The surface in question lies on ClpS, the bacterial adapter protein of the ATP-dependent Clp protease. It is a mostly helical patch with a loop along one edge, and the binder covering it is a nanobody.

Target sequence: MSSTDLDRSPHFTPNTTLDESPESVSKKPSLYDVIMLNDDYTPMDFVTKILQTIFHLSEFDSQQLMMTIHTEGQGHCGTYSFDVANTKILEVKEAAQKEGHPLQCKLNPAESDDE

Starting nanobody: QVQLQESGGGLVQAGGSLRLSCAASGRTSGIIFMAWFRQTPGKEREFVAAILLSEGITLYADSVKGRLTISRGNAKNTVSLQMNVLKPDDTAVYYCAANVNTGDKSVRYWGQGTQVTVSS

The two are predicted to dock like this:
Amino acid sequence: MSSTDLDRSPHFTPNTTLDESPESVSKKPSLYDVIMLNDDYTPMDFVTKILQTIFHLSEFDSQQLMMTIHTEGQGHCGTYSFDVANTKILEVKEAAQKEGHPLQCKLNPAESDDE
Amino acid sequence: QVQLQESGGGLVQAGGSLRLSCAASGRTSGIIFMAWFRQTPGKEREFVAAILLSEGITLYADSVKGRLTISRGNAKNTVSLQMNVLKPDDTAVYYCAANVNTGDKSVRYWGQGTQVTVSS
């Protein structure tokens, strides 16, 4: 399910040519997945707290994602613009460092057919 | 510091059912969730199902969704895996796991495993 709400901004539609050509194209993806990585040191309740407070997941979804991270090695926290995704990763890093935890996230380009 | 004992494995015909159980003992107060994994020879352990002990929230691998059910058992720190409509591809050693907070780190403990064999 797309996390972007393109119908909120009428000056860009993916399937409609704007009056001007977009050929000065950056190949940068417009959206990025934030992926939280498992480690053997960060407490599970801290992970759940981060998912709720930084990624705004419900308690239910945060608990399921925490278990996914531990059982599969990583989990998808959300999809955002580049600047927002980097802000989220920095917030996780700062919160984890304050508590002394090695918790990390990475960015992956979101390959959307909507491009 | 956590010991896990699986039971309930065995031989069953395709389409049949089995119920696996796992009991945790030792220093169990820090267990956050318990899980089942499975492994066939020559392959890595594959996640099957997990359950959060405090609230009963479950997680399943796509390959088993709708056929296998994890639940909390009657005894404290016990989980079971109800396995229905078994297929030959479900043949594996099934391992119980417990994910535990121990102070400022998390640790996973494993059971010894129980064999499930599904004949065609």

Every structure and outcome here is computed, and no binding has been measured. Residues are numbered sequentially along each chain, without an antibody numbering scheme. Each candidate is built from the best design so far, the template, and compared with it.

Problem: Say whether F33Y/R108Y, in CDR1 and CDR3, raises binding.

Solution: It doesn't; predicted binding falls sharply. In the template, F33 nestles among the target's M44, M66, M67, H70 and T71, while R108 hydrogen-bonds to the backbone of H70. The candidate cannot be placed reliably. A hydroxyl may be unwelcome among methionines, but either edit could be responsible.

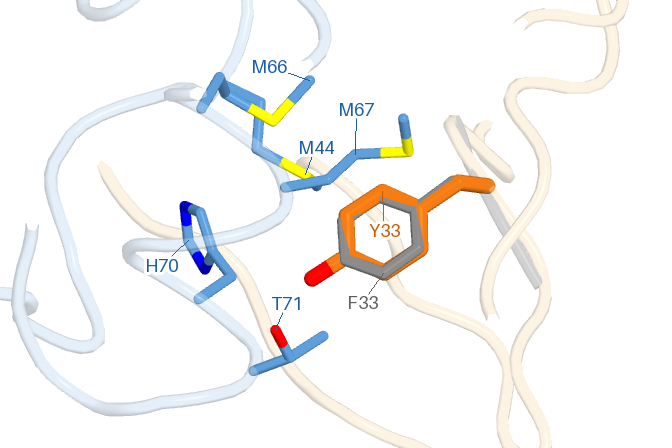
F33Y laid onto the template's pose near the target's M44, M66, M67, H70 and T71, with the old side chain gray, the new one orange and target residues blue. Only one of the repeated predictions is pictured each time, with dashes for its possible hydrogen bonds; the text goes by what most predictions agree on, which may be fewer bonds.

Problem: Could you check whether N101Y, in CDR3, gives the target a stronger partner than the template?

Solution: No, a much weaker one is predicted. N101 rests against the target's P43 and hydrogen-bonds to the backbone of M44. With tyrosine, no dependable pose emerges, perhaps because the ring is too bulky so close to the target's main chain.

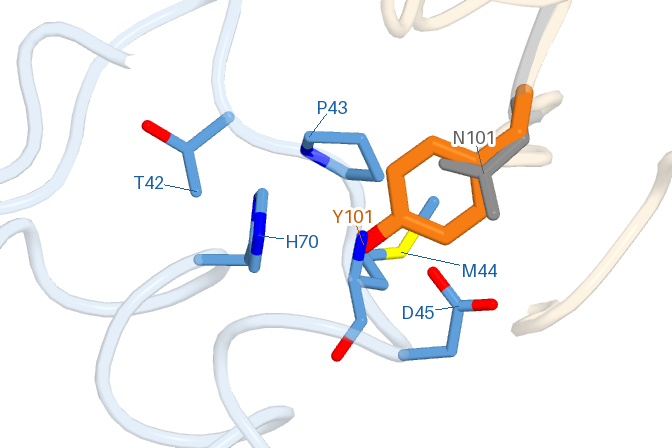
N101Y overlaid on the template's pose beside the target's P43, M44 and D45.

Problem: For I32V/V100T, in CDR1 and CDR3, which way does binding move?

Solution: Upward: modelled binding improves. V32 touches the target's M44 as isoleucine did, and T100, like valine, only grazes it. Elsewhere, the binder's S106 settles against the target's D40, while N101 loses its hydrogen bond. These shifts don't clearly explain the gain, and neither edit can be credited alone. Both enter the template.

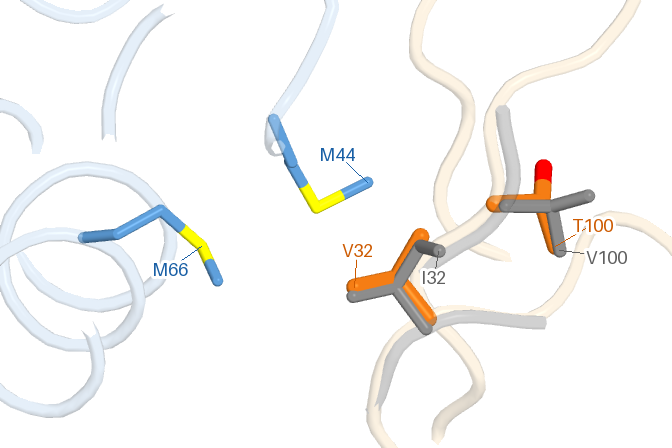
I32V/V100T with the target's M44 and M66.

Problem: Say whether I57K, in CDR2, raises binding.

Solution: It doesn't; it greatly lowers predicted binding. I57 lies against the target's F60 and Q63, whereas lysine keeps only F60. The binder's S106 also loses its side contact with D40 and its hydrogen bond to the T42 backbone. A flexible, charged chain probably fits this site less well than compact isoleucine.

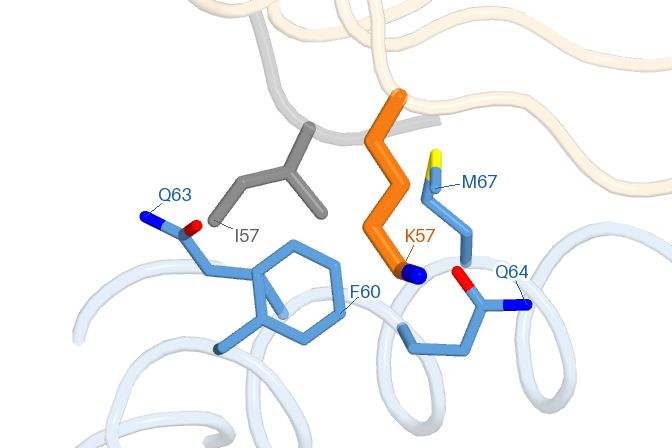
I57K beside the target's F60, Q63, Q64 and M67.

Problem: Does I57M give the target a stronger partner?

Solution: No, a far weaker one in the model. Methionine keeps the target's F60 and Q63 and adds Q64 and M67, and the binder's N101 and S106 engage M44. However, the binder's T58 loses its backbone hydrogen bond to Q64, and S106 lets go of D40. Wider contact apparently comes at the expense of polar anchors.

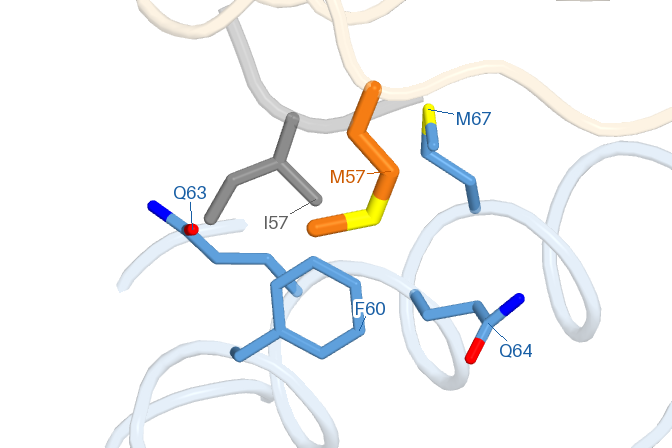
I57M among the target's F60, Q63, Q64 and M67.

Problem: For N101Y on the current template, indicate the direction of any change in binding.

Solution: Steeply downward, by prediction. Here N101 only brushes the target's P43, M44 and D45, yet tyrosine again leaves the pose uncertain. That suggests the trouble lies in accommodating the ring more than in losing a hydrogen bond.

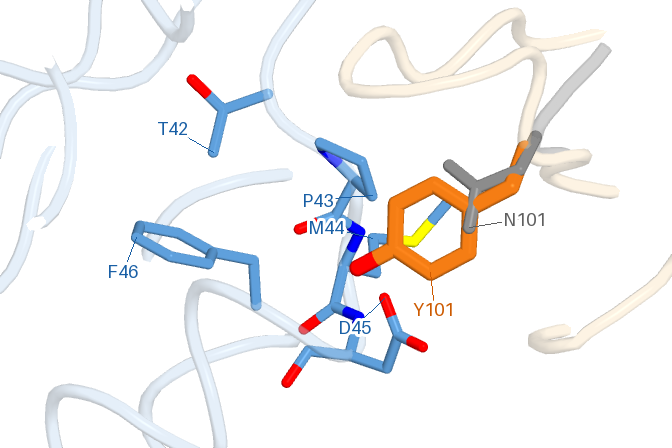
N101Y superimposed on the template's pose near the target's P43, M44 and D45.

Problem: Say whether I57L raises binding.

Solution: It doesn't; computed binding drops. Leucine extends the contact from the target's F60 and Q63 to Q64 and M67. The binder's N101 regains its hydrogen bond and S106 switches backbone partners from D40 to Y41, but T58 loses its bond to Q64. Since leucine and isoleucine are isomers, the position of the branch probably matters.

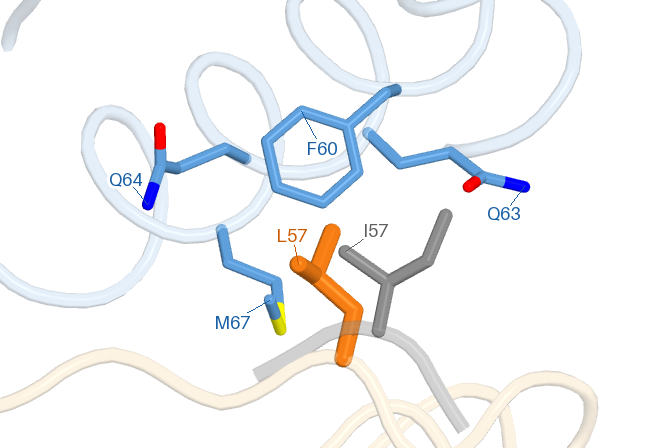
I57L against the target's F60, Q63, Q64 and M67.

Problem: Would you check whether R108K, in CDR3, makes a stronger partner?

Solution: Yes, a stronger one is predicted. Lysine preserves the positive charge and the hydrogen bond to the backbone of the target's H70. The binder's N101 now leans on M44 and bonds to its backbone, although I57 and S106 give up some contacts. The slimmer side chain may let CDR3 settle differently. R108K joins the template.

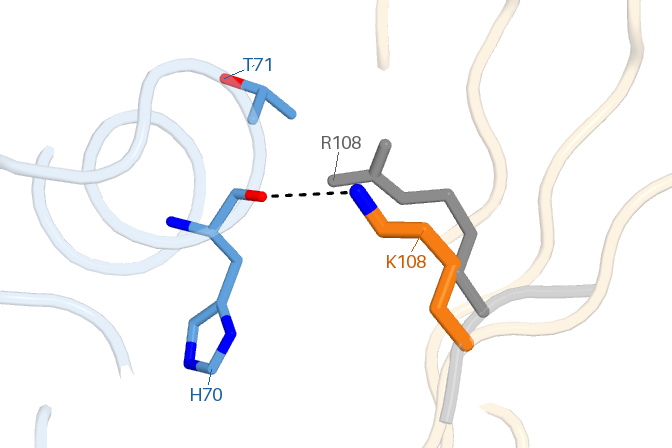
R108K next to the target's H70 and T71.

Problem: With K108 in place, which way does I57M move binding?

Solution: Downward: predicted binding deteriorates. Isoleucine now touches the target's F60 and Q64, and methionine adds Q63 and M67. Once more the bond from the binder's T58 to Q64 disappears, along with K108's bond to H70 and N101's contact with P43. The longer chain may nudge the nanobody out of register.

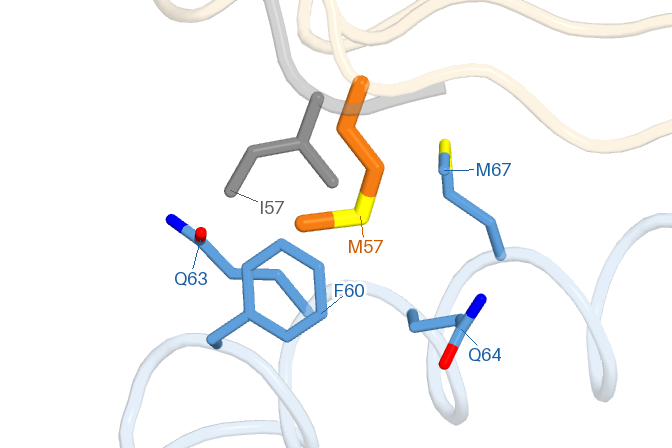
I57M with the target's F60, Q63, Q64 and M67.

Problem: Say whether I51L/I57M, both in CDR2, raises binding.

Solution: It doesn't; modelled binding is lower. The binder's residue 51 only skims the target's M67, whether isoleucine or leucine. M57 spreads over the same helix as before, and T58 again loses its bond to Q64. The result resembles I57M alone, so I51L offers no evident rescue.

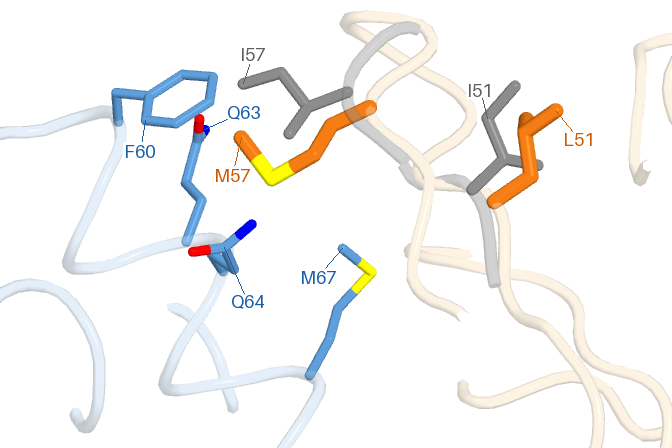
I51L/I57M near the target's F60, Q63, Q64 and M67.

Problem: Does L59F, in CDR2, give the target a stronger partner than the template?

Solution: No, it is expected to be much weaker. L59 sits against the target's M67 and T68, while the phenylalanine candidate finds no trustworthy pose. Both side chains are hydrophobic, so the size and rigidity of the ring are the likely obstacles.

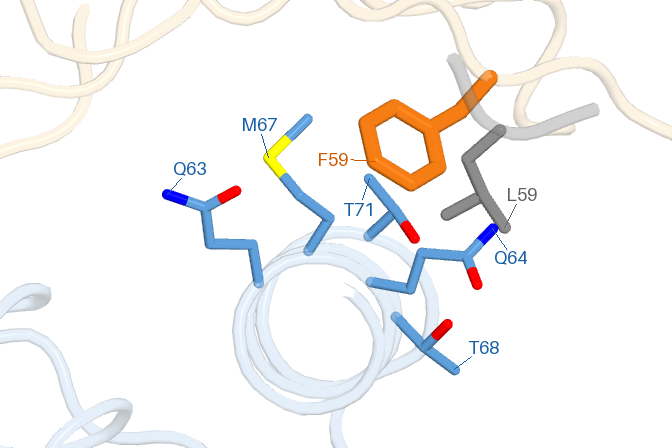
L59F beside the target's M67, T68 and T71.

Problem: For I57M/S106R, in CDR2 and CDR3, indicate the direction of any change.

Solution: Strongly downward, in the prediction. The template's I57 meets the target's F60 and Q64, and S106 meets M44, but the candidate's placement is unresolved. Since I57M alone costs less on this template, arginine probably adds a penalty, perhaps by crowding the target's loop despite the acidic residues there.

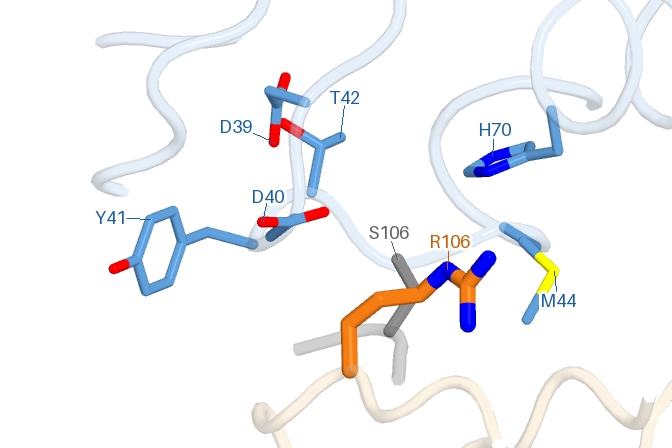
I57M/S106R laid onto the template's pose, showing R106 near the target's D39, D40, Y41 and M44.

Problem: Say whether L52W, in CDR2, raises binding.

Solution: It doesn't; computed binding falls a long way. Tryptophan keeps leucine's contacts with the target's Q63 and M67 and reaches T48 and M66, while the binder's N99 gains a hydrogen bond to H70. These contacts don't explain the loss, though so large a ring may fit only under strain.

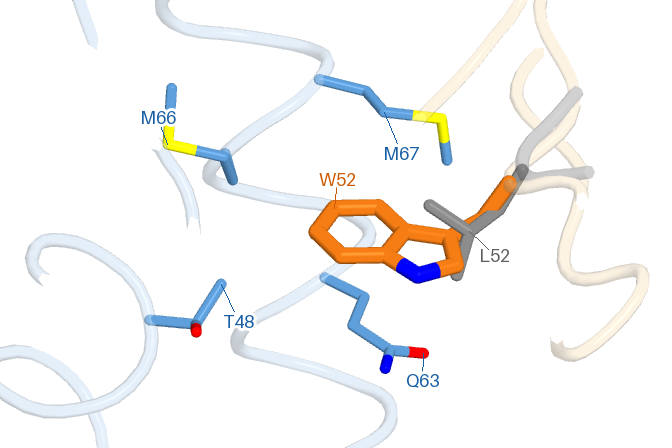
L52W among the target's T48, Q63, M66 and M67.

Problem: Could you check whether V32A, in CDR1, makes a stronger partner?

Solution: No, a far weaker one is predicted. Valine presses against the target's M44, which alanine scarcely reaches. Isoleucine and valine both make that contact, so the position seems to need more hydrophobic bulk than a methyl group provides.

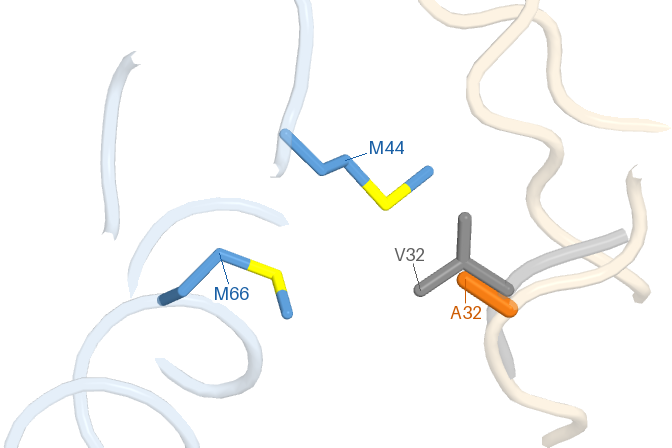
V32A by the target's M44 and M66.

Problem: For S106Y, in CDR3, which way does binding go?

Solution: Downward: modelled binding weakens. Tyrosine retains serine's contact with the target's M44 and adds D39, D40 and H70. No contact is lost to explain this, but covering aspartates with a ring may cost them favorable interactions with water.

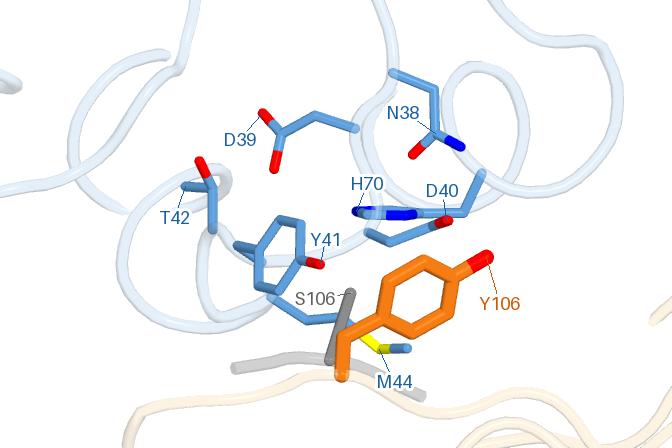
S106Y near the target's D39, D40, M44 and H70.

Problem: Say whether N99F, in CDR3, raises binding.

Solution: It does, according to the model. Asparagine touches only the target's M44, whereas phenylalanine spans M44, H70 and T71. The binder's I57 recovers its contact with Q63 and S106 its bond to the T42 backbone, although K108 loses its bond to H70. The ring plausibly fills spare room on the patch that F33 also covers. N99F enters the template.

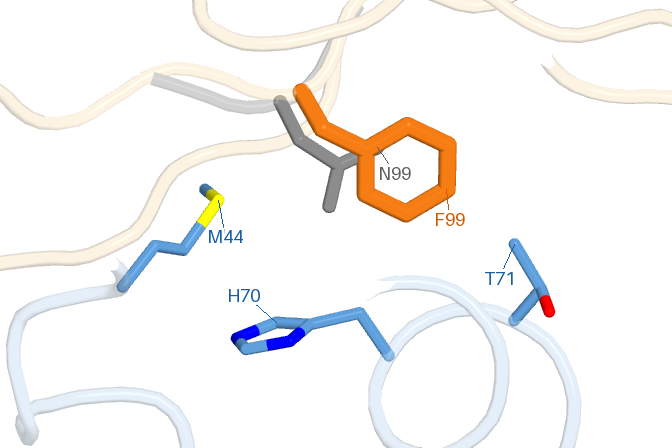
N99F against the target's M44, H70 and T71.

The best design overall carries I32V/N99F/V100T/R108K. It has a confidently modelled interface and is predicted to bind far better than the starting nanobody.

Final sequence: QVQLQESGGGLVQAGGSLRLSCAASGRTSGIVFMAWFRQTPGKEREFVAAILLSEGITLYADSVKGRLTISRGNAKNTVSLQMNVLKPDDTAVYYCAAFTNTGDKSVKYWGQGTQVTVSS

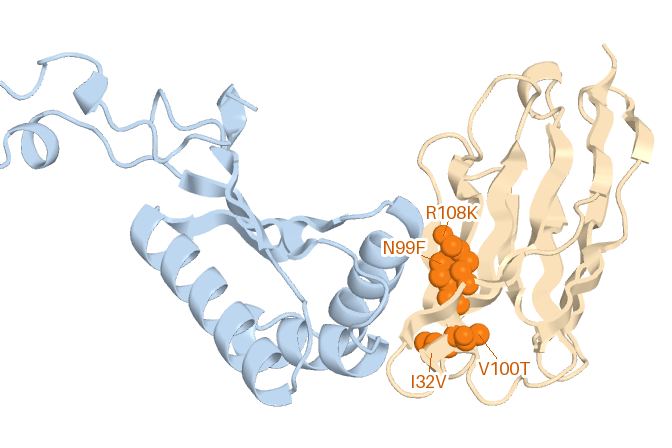
The final complex, with the target pale blue, the binder pale orange and side chains that differ from the start as orange spheres.

What, then, does this target want? The predictions favor hydrophobic cover over its M44, M66, M67, H70 and T71, supplied by the binder's F33 and F99, with valine at 32 against M44 and the framework's F37 and F47 against T71. Along the target's helix from F60 to T68, they favor branched aliphatic side chains at L52, I57 and L59, with T58's backbone bonded to Q64. Near the target's D40 to M44, they favor small polar residues at N101 and S106, which hydrogen-bond to its backbone. Lysine is preferred to arginine at the binder's 108.

The predictions argue against rings at binder positions 52, 59, 101 and 106, alanine at 32, and lysine, methionine or leucine at 57. Added bulk helps at 99, but elsewhere a side chain that touches more of the target repeatedly gives weaker predicted binding.